Client: How does a binder grip a patch where small nonpolar side chains sit among both acids and bases? My target is the lysozyme inhibitor LprI N-terminal domain-containing protein from Enterobacteriaceae.

Target sequence: MDKTILFLIGTLLLCSHALAGECTIKDAEAAEQAVDHLTSWQALNDNFTRFYQCDEGSIAEGNSEAVIRLLVDKWEALPKLSVLTRQNAAFETWVLSHIDSTLDSGDLQTAVNLATSQCPASESALCQKIVKAAQAAIHESNS

Starting minibinder, 65 residues: MSEELKKEGKELLERLEKRKEENPNGKVSMSKEEEYLYIKVMEDLEIDEELEDKLARAVKEIRRR

Predicted starting complex, target first:
Amino acid sequence: MDKTILFLIGTLLLCSHALAGECTIKDAEAAEQAVDHLTSWQALNDNFTRFYQCDEGSIAEGNSEAVIRLLVDKWEALPKLSVLTRQNAAFETWVLSHIDSTLDSGDLQTAVNLATSQCPASESALCQKIVKAAQAAIHESNS
Amino acid sequence: MSEELKKEGKELLERLEKRKEENPNGKVSMSKEEEYLYIKVMEDLEIDEELEDKLARAVKEIRRR
Repeated sequence: MDKTILFLIGTLLLCSHALAGECTIKDAEAAEQAVDHLTSWQALNDNFTRFYQCDEGSIAEGNSEAVIRLLVDKWEALPKLSVLTRQNAAFETWVLSHIDSTLDSGDLQTAVNLATSQCPASESALCQKIVKAAQAAIHESNS
Repeated sequence: MSEELKKEGKELLERLEKRKEENPNGKVSMSKEEEYLYIKVMEDLEIDEELEDKLARAVKEIRRR
């Protein structure tokens, strides 16, 4: 029940020129359409690069669904995820943050099982991060 | 480099598919060298997605047996 009190920062919202970083209506429409085609880790990484600024609401939920589908249905492609996250720590953080409580708890449990029992020897660190994120998401769903 | 690895990936796929066909009711496994090659192929960012998907499916089937 108790909320963590965040720092109150008095920010004067000025009219700023955030041209490259804003999610336009066209960007949001494209991101929404792209979500249904994120069937590889490379496609997900390209989507992160193009549309990270649009990662809210239904788009964020679709991105989380894409992450869990790749983990559960294409676990054997984990080495691809590993190389992409080693090349880009921001992508690693982004992927792990999308293993969240909006996802089906059965799928989250499957990801835990895969990461604990079918982790390639070279991917131990990544698997541990996946387990941690998925277990945290399961715990949040039960709260 | 990438072309040599792509050729090796295709050969691995063919080898695994043949091994599965020749042992339809038996256990099928991958050698340590095949596991290492699989990882290198899957980590190649220039690999054709069709080959990537087919190889991942073949390995999935082997590991499920």

Consultant: It has to cover nonpolar surface while leaving each charge access to water or a partner. Here the binder uses its second and third helices and the loop between them. Every structure and outcome we discuss is a computational prediction, with no assay behind it.

Client: Is V59R in the binder a gain-of-affinity substitution?

Consultant: No, it reduces predicted affinity. V59, in helix 3, rests against target E76. Arginine might seem a natural partner for that acid, but it cannot be placed reliably, and compact packing may matter more here.

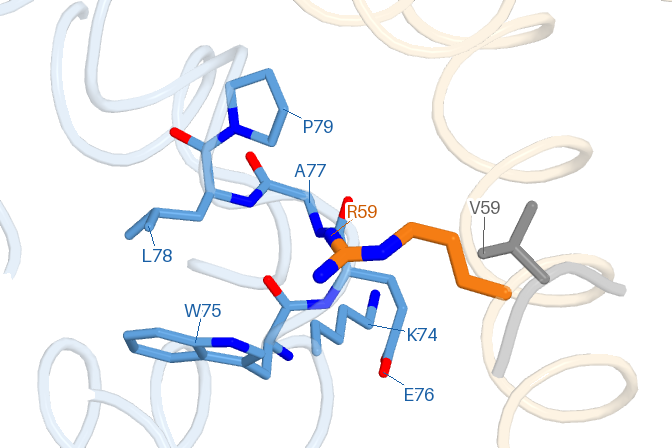
V59R overlaid on the earlier pose near target E76 and A77, with the old side chain gray, the new one orange and target residues blue. Throughout, dashed lines are the polar contacts of just the one model drawn; the text goes by what most predictions agree on, which may be fewer bonds.

Client: Compared with the current lead, does the I47R mutant bind better?

Consultant: No, predicted binding declines. I47, in the connecting loop, only grazes target K80. A positive charge near that lysine could be unfavorable, though the arginine's position is uncertain.

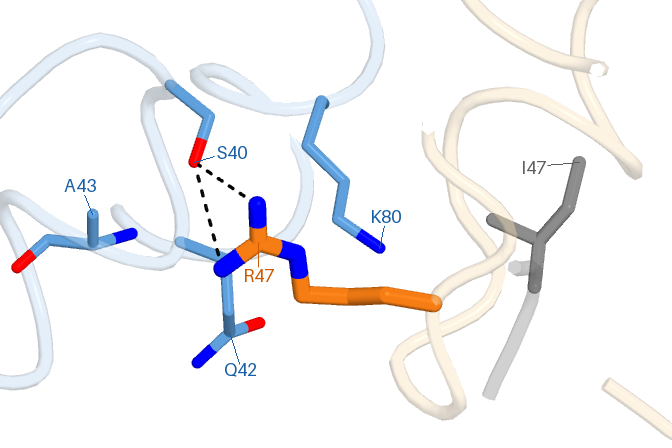
I47R with target S40, Q42 and K80.

Client: What does E49K do to affinity?

Consultant: It lowers it in the predictions. E49, in helix 3, hydrogen-bonds to target S40. Lysine cannot accept a hydrogen bond as glutamate can, but without a dependable pose, the cause remains open.

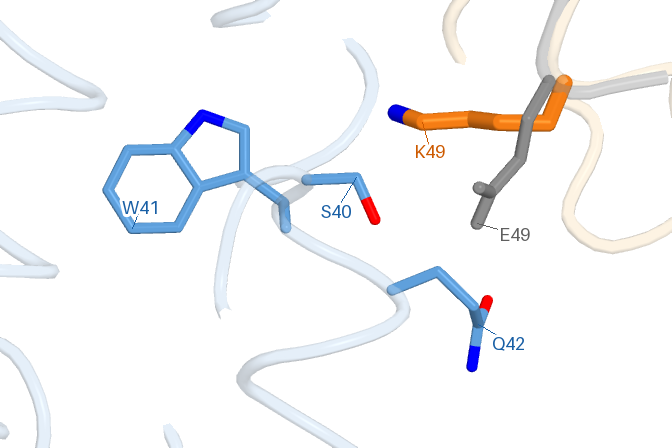
E49K overlaid on the earlier pose beside target S40, W41 and Q42.

Client: Is E49R a gain-of-affinity substitution?

Consultant: No, computed affinity is about unchanged, so E49 stays. Arginine's contacts are unresolved, yet it too replaces the acid facing target S40. Neither charge reversal nor loss of that acid therefore seems enough to explain the lysine result.

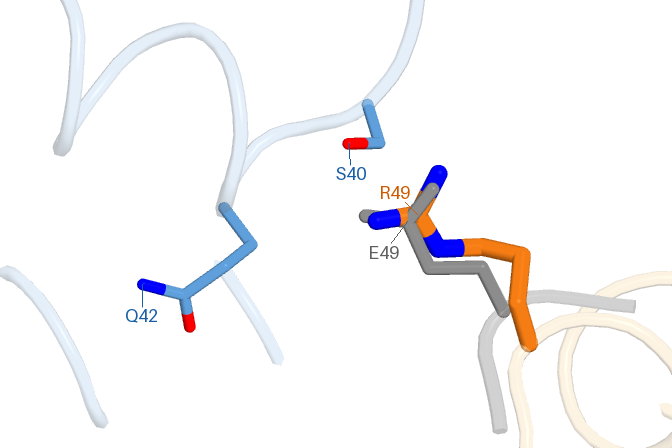
E49R beside target S40 and Q42.

Client: Does K60L improve on the current lead?

Consultant: No, modelled binding declines. K60, in helix 3, hydrogen-bonds to the backbone of target D73 and lies against target E76. Leucine has no clear placement, and its inability to donate that bond may be the cost.

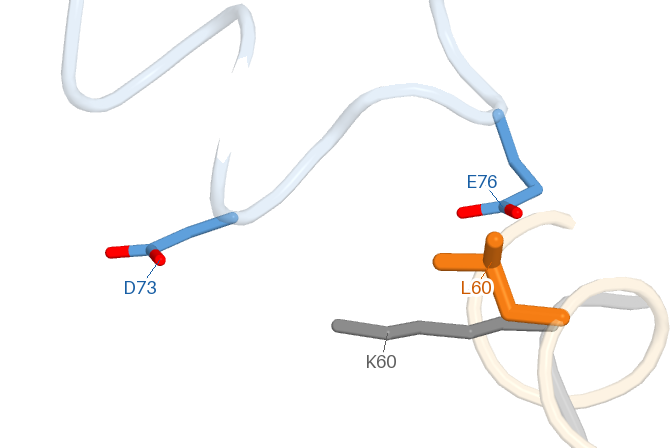
K60L superimposed on the earlier pose with target D73 and E76.

Client: What does K60R do to affinity?

Consultant: It lowers predicted affinity. Arginine keeps the charge and can donate hydrogen bonds, but its contacts are uncertain. Taken with leucine, this suggests that lysine's particular reach and slim tip suit the backbone of target D73.

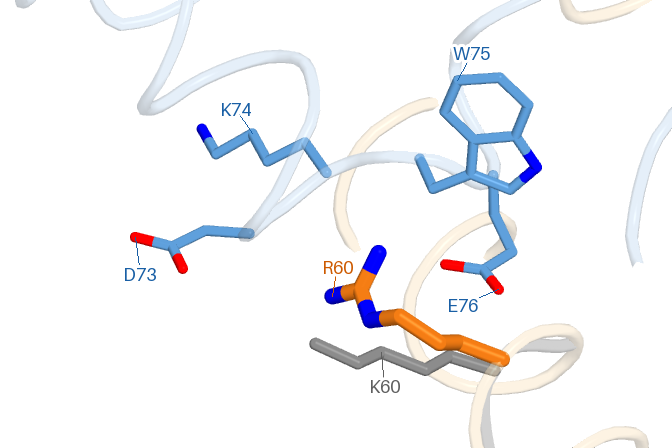
K60R superimposed on the earlier pose near target D73, K74 and E76.

Client: Does A56N bring a gain in affinity?

Consultant: No, it is predicted to reduce it. A56, in helix 3, makes only glancing contact with target E76. Asparagine gives no trustworthy pose; its amide may have to shed water without finding a hydrogen-bond partner.

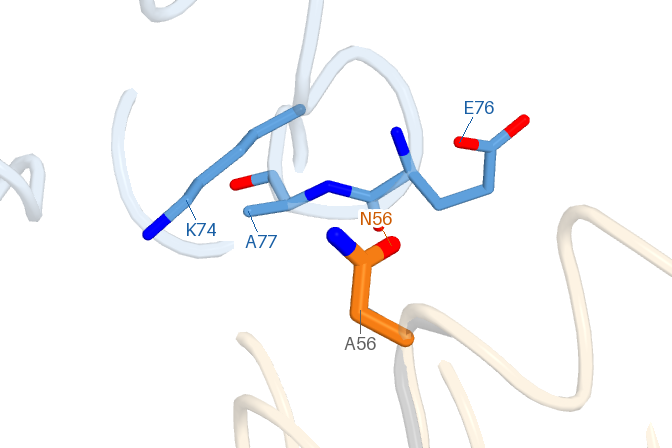
A56N laid over the earlier pose near target K74, E76 and A77.

Client: Against the current lead, does the E52F mutant bind better?

Consultant: No, computed binding declines. E52, in helix 3, forms a salt bridge with target K80. Wherever the ring settles, which is unclear, it cannot supply that charge pair, a plausible reason for the drop.

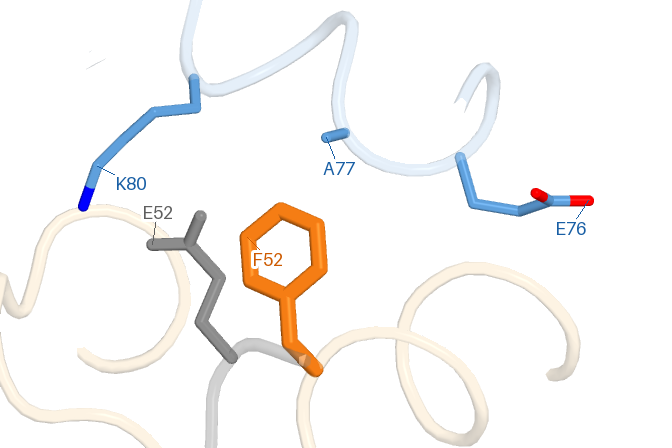
E52F with target E76, A77 and K80.

Client: What does Y38F do to affinity?

Consultant: It raises predicted affinity, and this mutant becomes the current lead. Y38, in helix 2, packs against target E76 and hydrogen-bonds to its backbone. Phenylalanine keeps the packing and gives up the bond. The contacts alone don't explain the gain, but perhaps that bond does not repay the cost of stripping water from the hydroxyl.

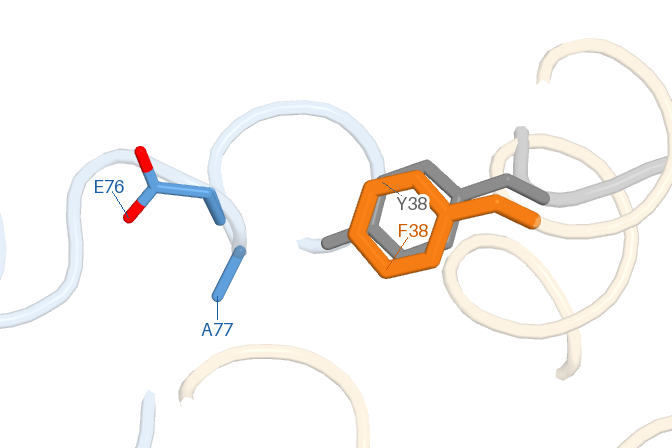
Y38F beside target E76 and A77.

Client: With F38 in place, is D44Q a gain-of-affinity substitution?

Consultant: No, predicted affinity falls sharply. Loop residue D44 hydrogen-bonds to target K80 through its own backbone, which glutamine could also do in principle. The mutant's pose is unreliable, so I can only infer that aspartate helps through its charge or by shaping the loop.

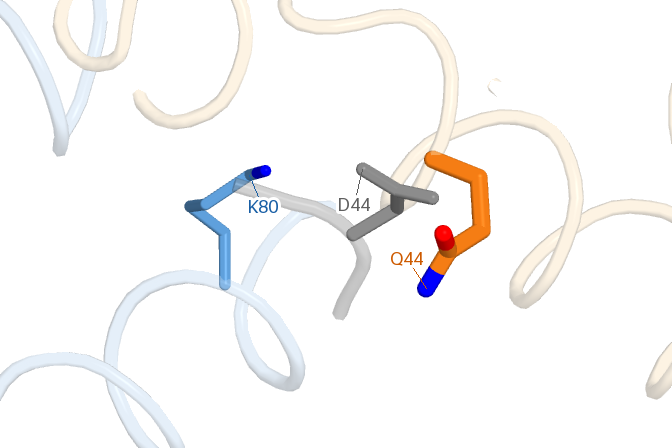
D44Q laid over the earlier pose next to target K80.

Client: Does the I47Q mutant bind better than the current lead?

Consultant: No, modelled binding declines greatly. Isoleucine's faint contact with target K80 hardly accounts for that, and glutamine's placement is unknown. Since both charged and neutral polar replacements lose ground, a hydrophobic side chain may be supporting the binder's loop.

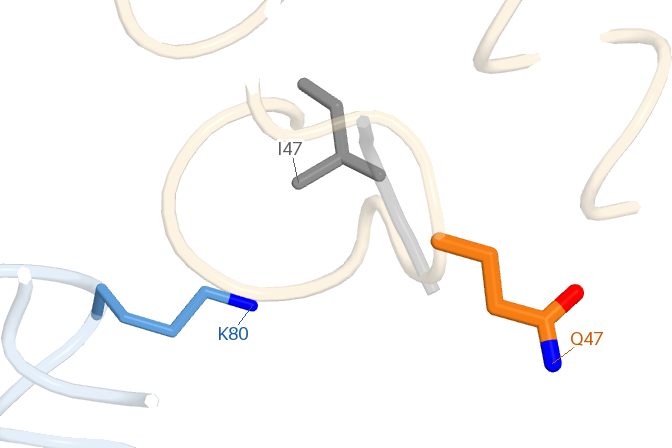
I47Q next to target K80.

Client: What does L45N do to affinity?

Consultant: It lowers computed affinity by a wide margin. In the current lead, loop residue L45 sits against target L84, a simple hydrophobic pairing. Asparagine has no settled pose, and being shorter and polar, it probably covers that surface poorly.

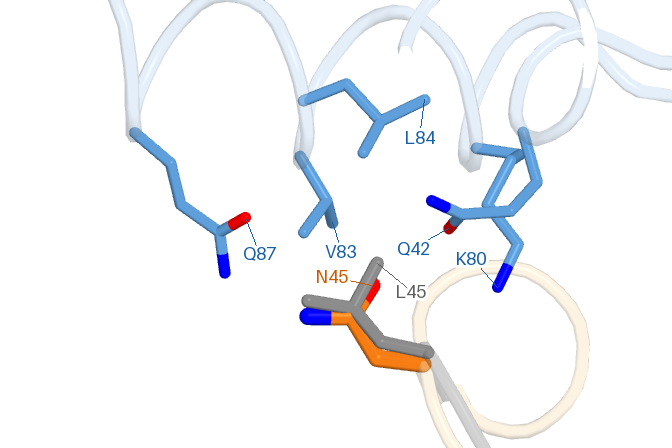
L45N among target K80, V83, L84 and Q87.

Client: Is A56V a gain-of-affinity substitution?

Consultant: Yes, predicted affinity improves greatly, and V56 joins F38 in the current lead. Where alanine merely brushes target E76, valine packs against target K74 and A77. Binder K60 also gains a salt bridge with target E76. Asparagine is roughly valine's size, so the benefit seems to require nonpolar bulk.

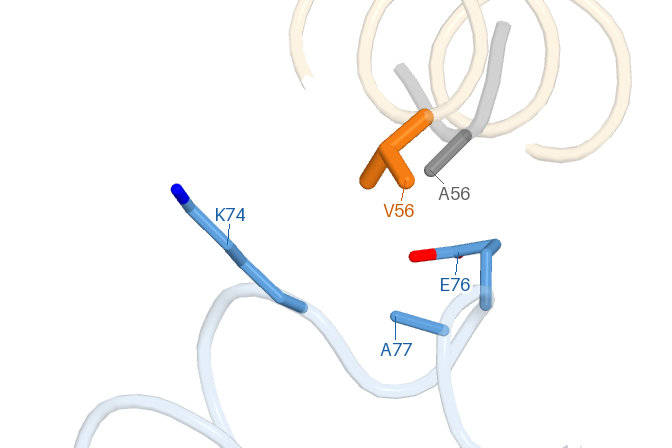
A56V with target K74, E76 and A77.

Client: Compared with that lead, does E52R improve binding?

Consultant: No, predicted binding declines steeply. The acid paired with target K80 becomes a base that could repel it, although the new geometry is uncertain. Both phenylalanine and arginine remove that salt bridge, which suggests it is worth keeping.

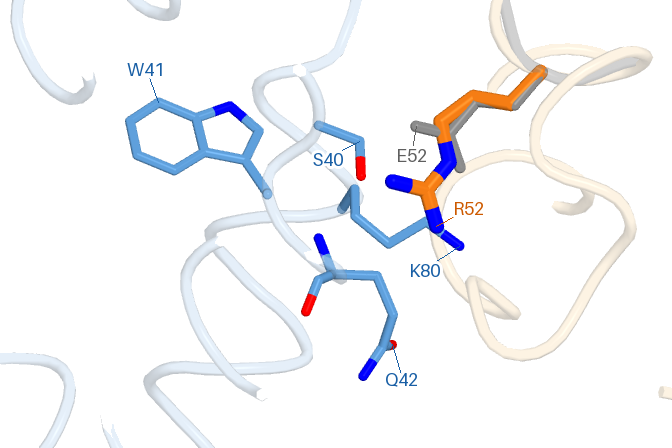
E52R overlaid on the earlier pose near target S40, Q42 and K80.

Client: What does R57E do to affinity?

Consultant: It raises computed affinity greatly, and E57 is carried forward with F38 and V56. R57, in helix 3, has no consistent target contact, and glutamate only skims target D73. The larger change is at binder R64, which now hydrogen-bonds to the backbone of target V72, packs against target L114 and forms a salt bridge with target E76, while binder K60 loses its own bridge to that acid. The effect looks indirect, perhaps because less positive charge along the helix lets R64 settle.

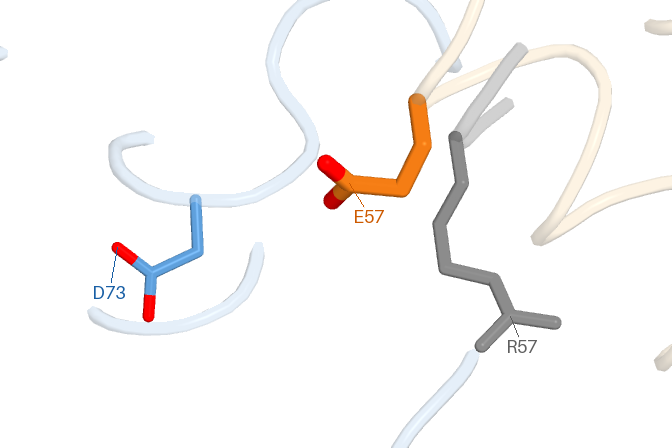
R57E near target D73.

Client: In this background, is V56A a gain-of-affinity substitution?

Consultant: No, it greatly reduces predicted affinity, so valine stays. Packing against target K74 and A77 gives way to a light touch on target E76. Binder R64 also loses its contacts with target V72 and L114, suggesting that valine helps seat the helix two turns farther along.

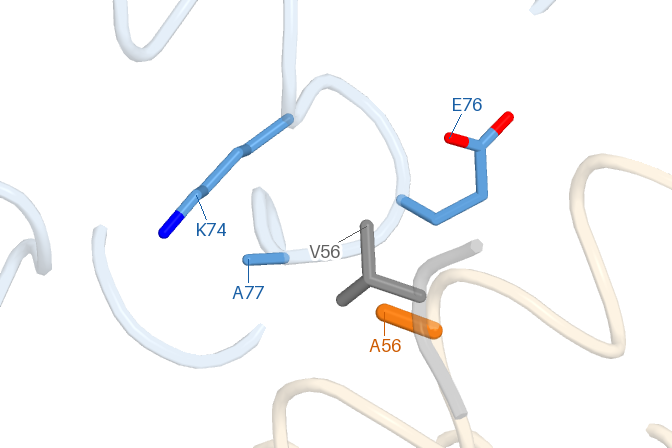
V56A with target K74, E76 and A77.

Client: Which design comes out best overall?

Consultant: The one carrying Y38F, A56V and R57E, which is predicted to bind far better than the start and has a confidently modelled interface.

Its sequence: MSEELKKEGKELLERLEKRKEENPNGKVSMSKEEEYLFIKVMEDLEIDEELEDKLVEAVKEIRRR

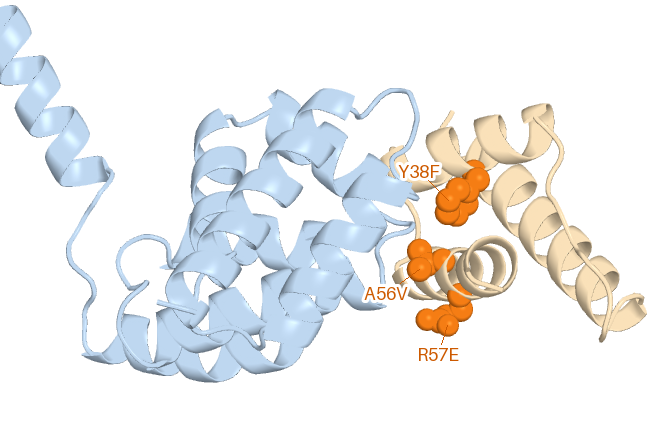
The whole final complex, with the target pale blue, the binder pale orange and the side chains changed by Y38F, A56V and R57E as orange spheres.

Client: So what does this target want from a binder?

Consultant: The predictions favor nonpolar packing bordered by matched charges. Binder I39, M42 and L45 together cover target A77, P79, V83 and L84, while binder E43 pairs with target R86 despite lying near target E123. Of these binder positions, only 45 is probed by a substitution, and leucine is preferred. Phenylalanine at 38 and valine at 59 suit packing against target E76, and valine at 56 fits against target K74 and A77.

Target K80 takes backbone hydrogen bonds from binder M42 and D44 and favors an acid at 52. Binder D53 pairs with target K74, and binder E49 bonds to target S40, though arginine is tolerated at 49. Lysine at 60 and arginine at 64 reach the target's backbone, the latter apparently helped by E57 and V56.

The predictions argue against polar replacements at 45, 47, 56 and 59, against removing the acid at 44 or 52, and against lysine at 49 or exchanging the lysine at 60. They also favor care with positions such as 47 and 57, which scarcely meet the target yet strongly affect computed binding.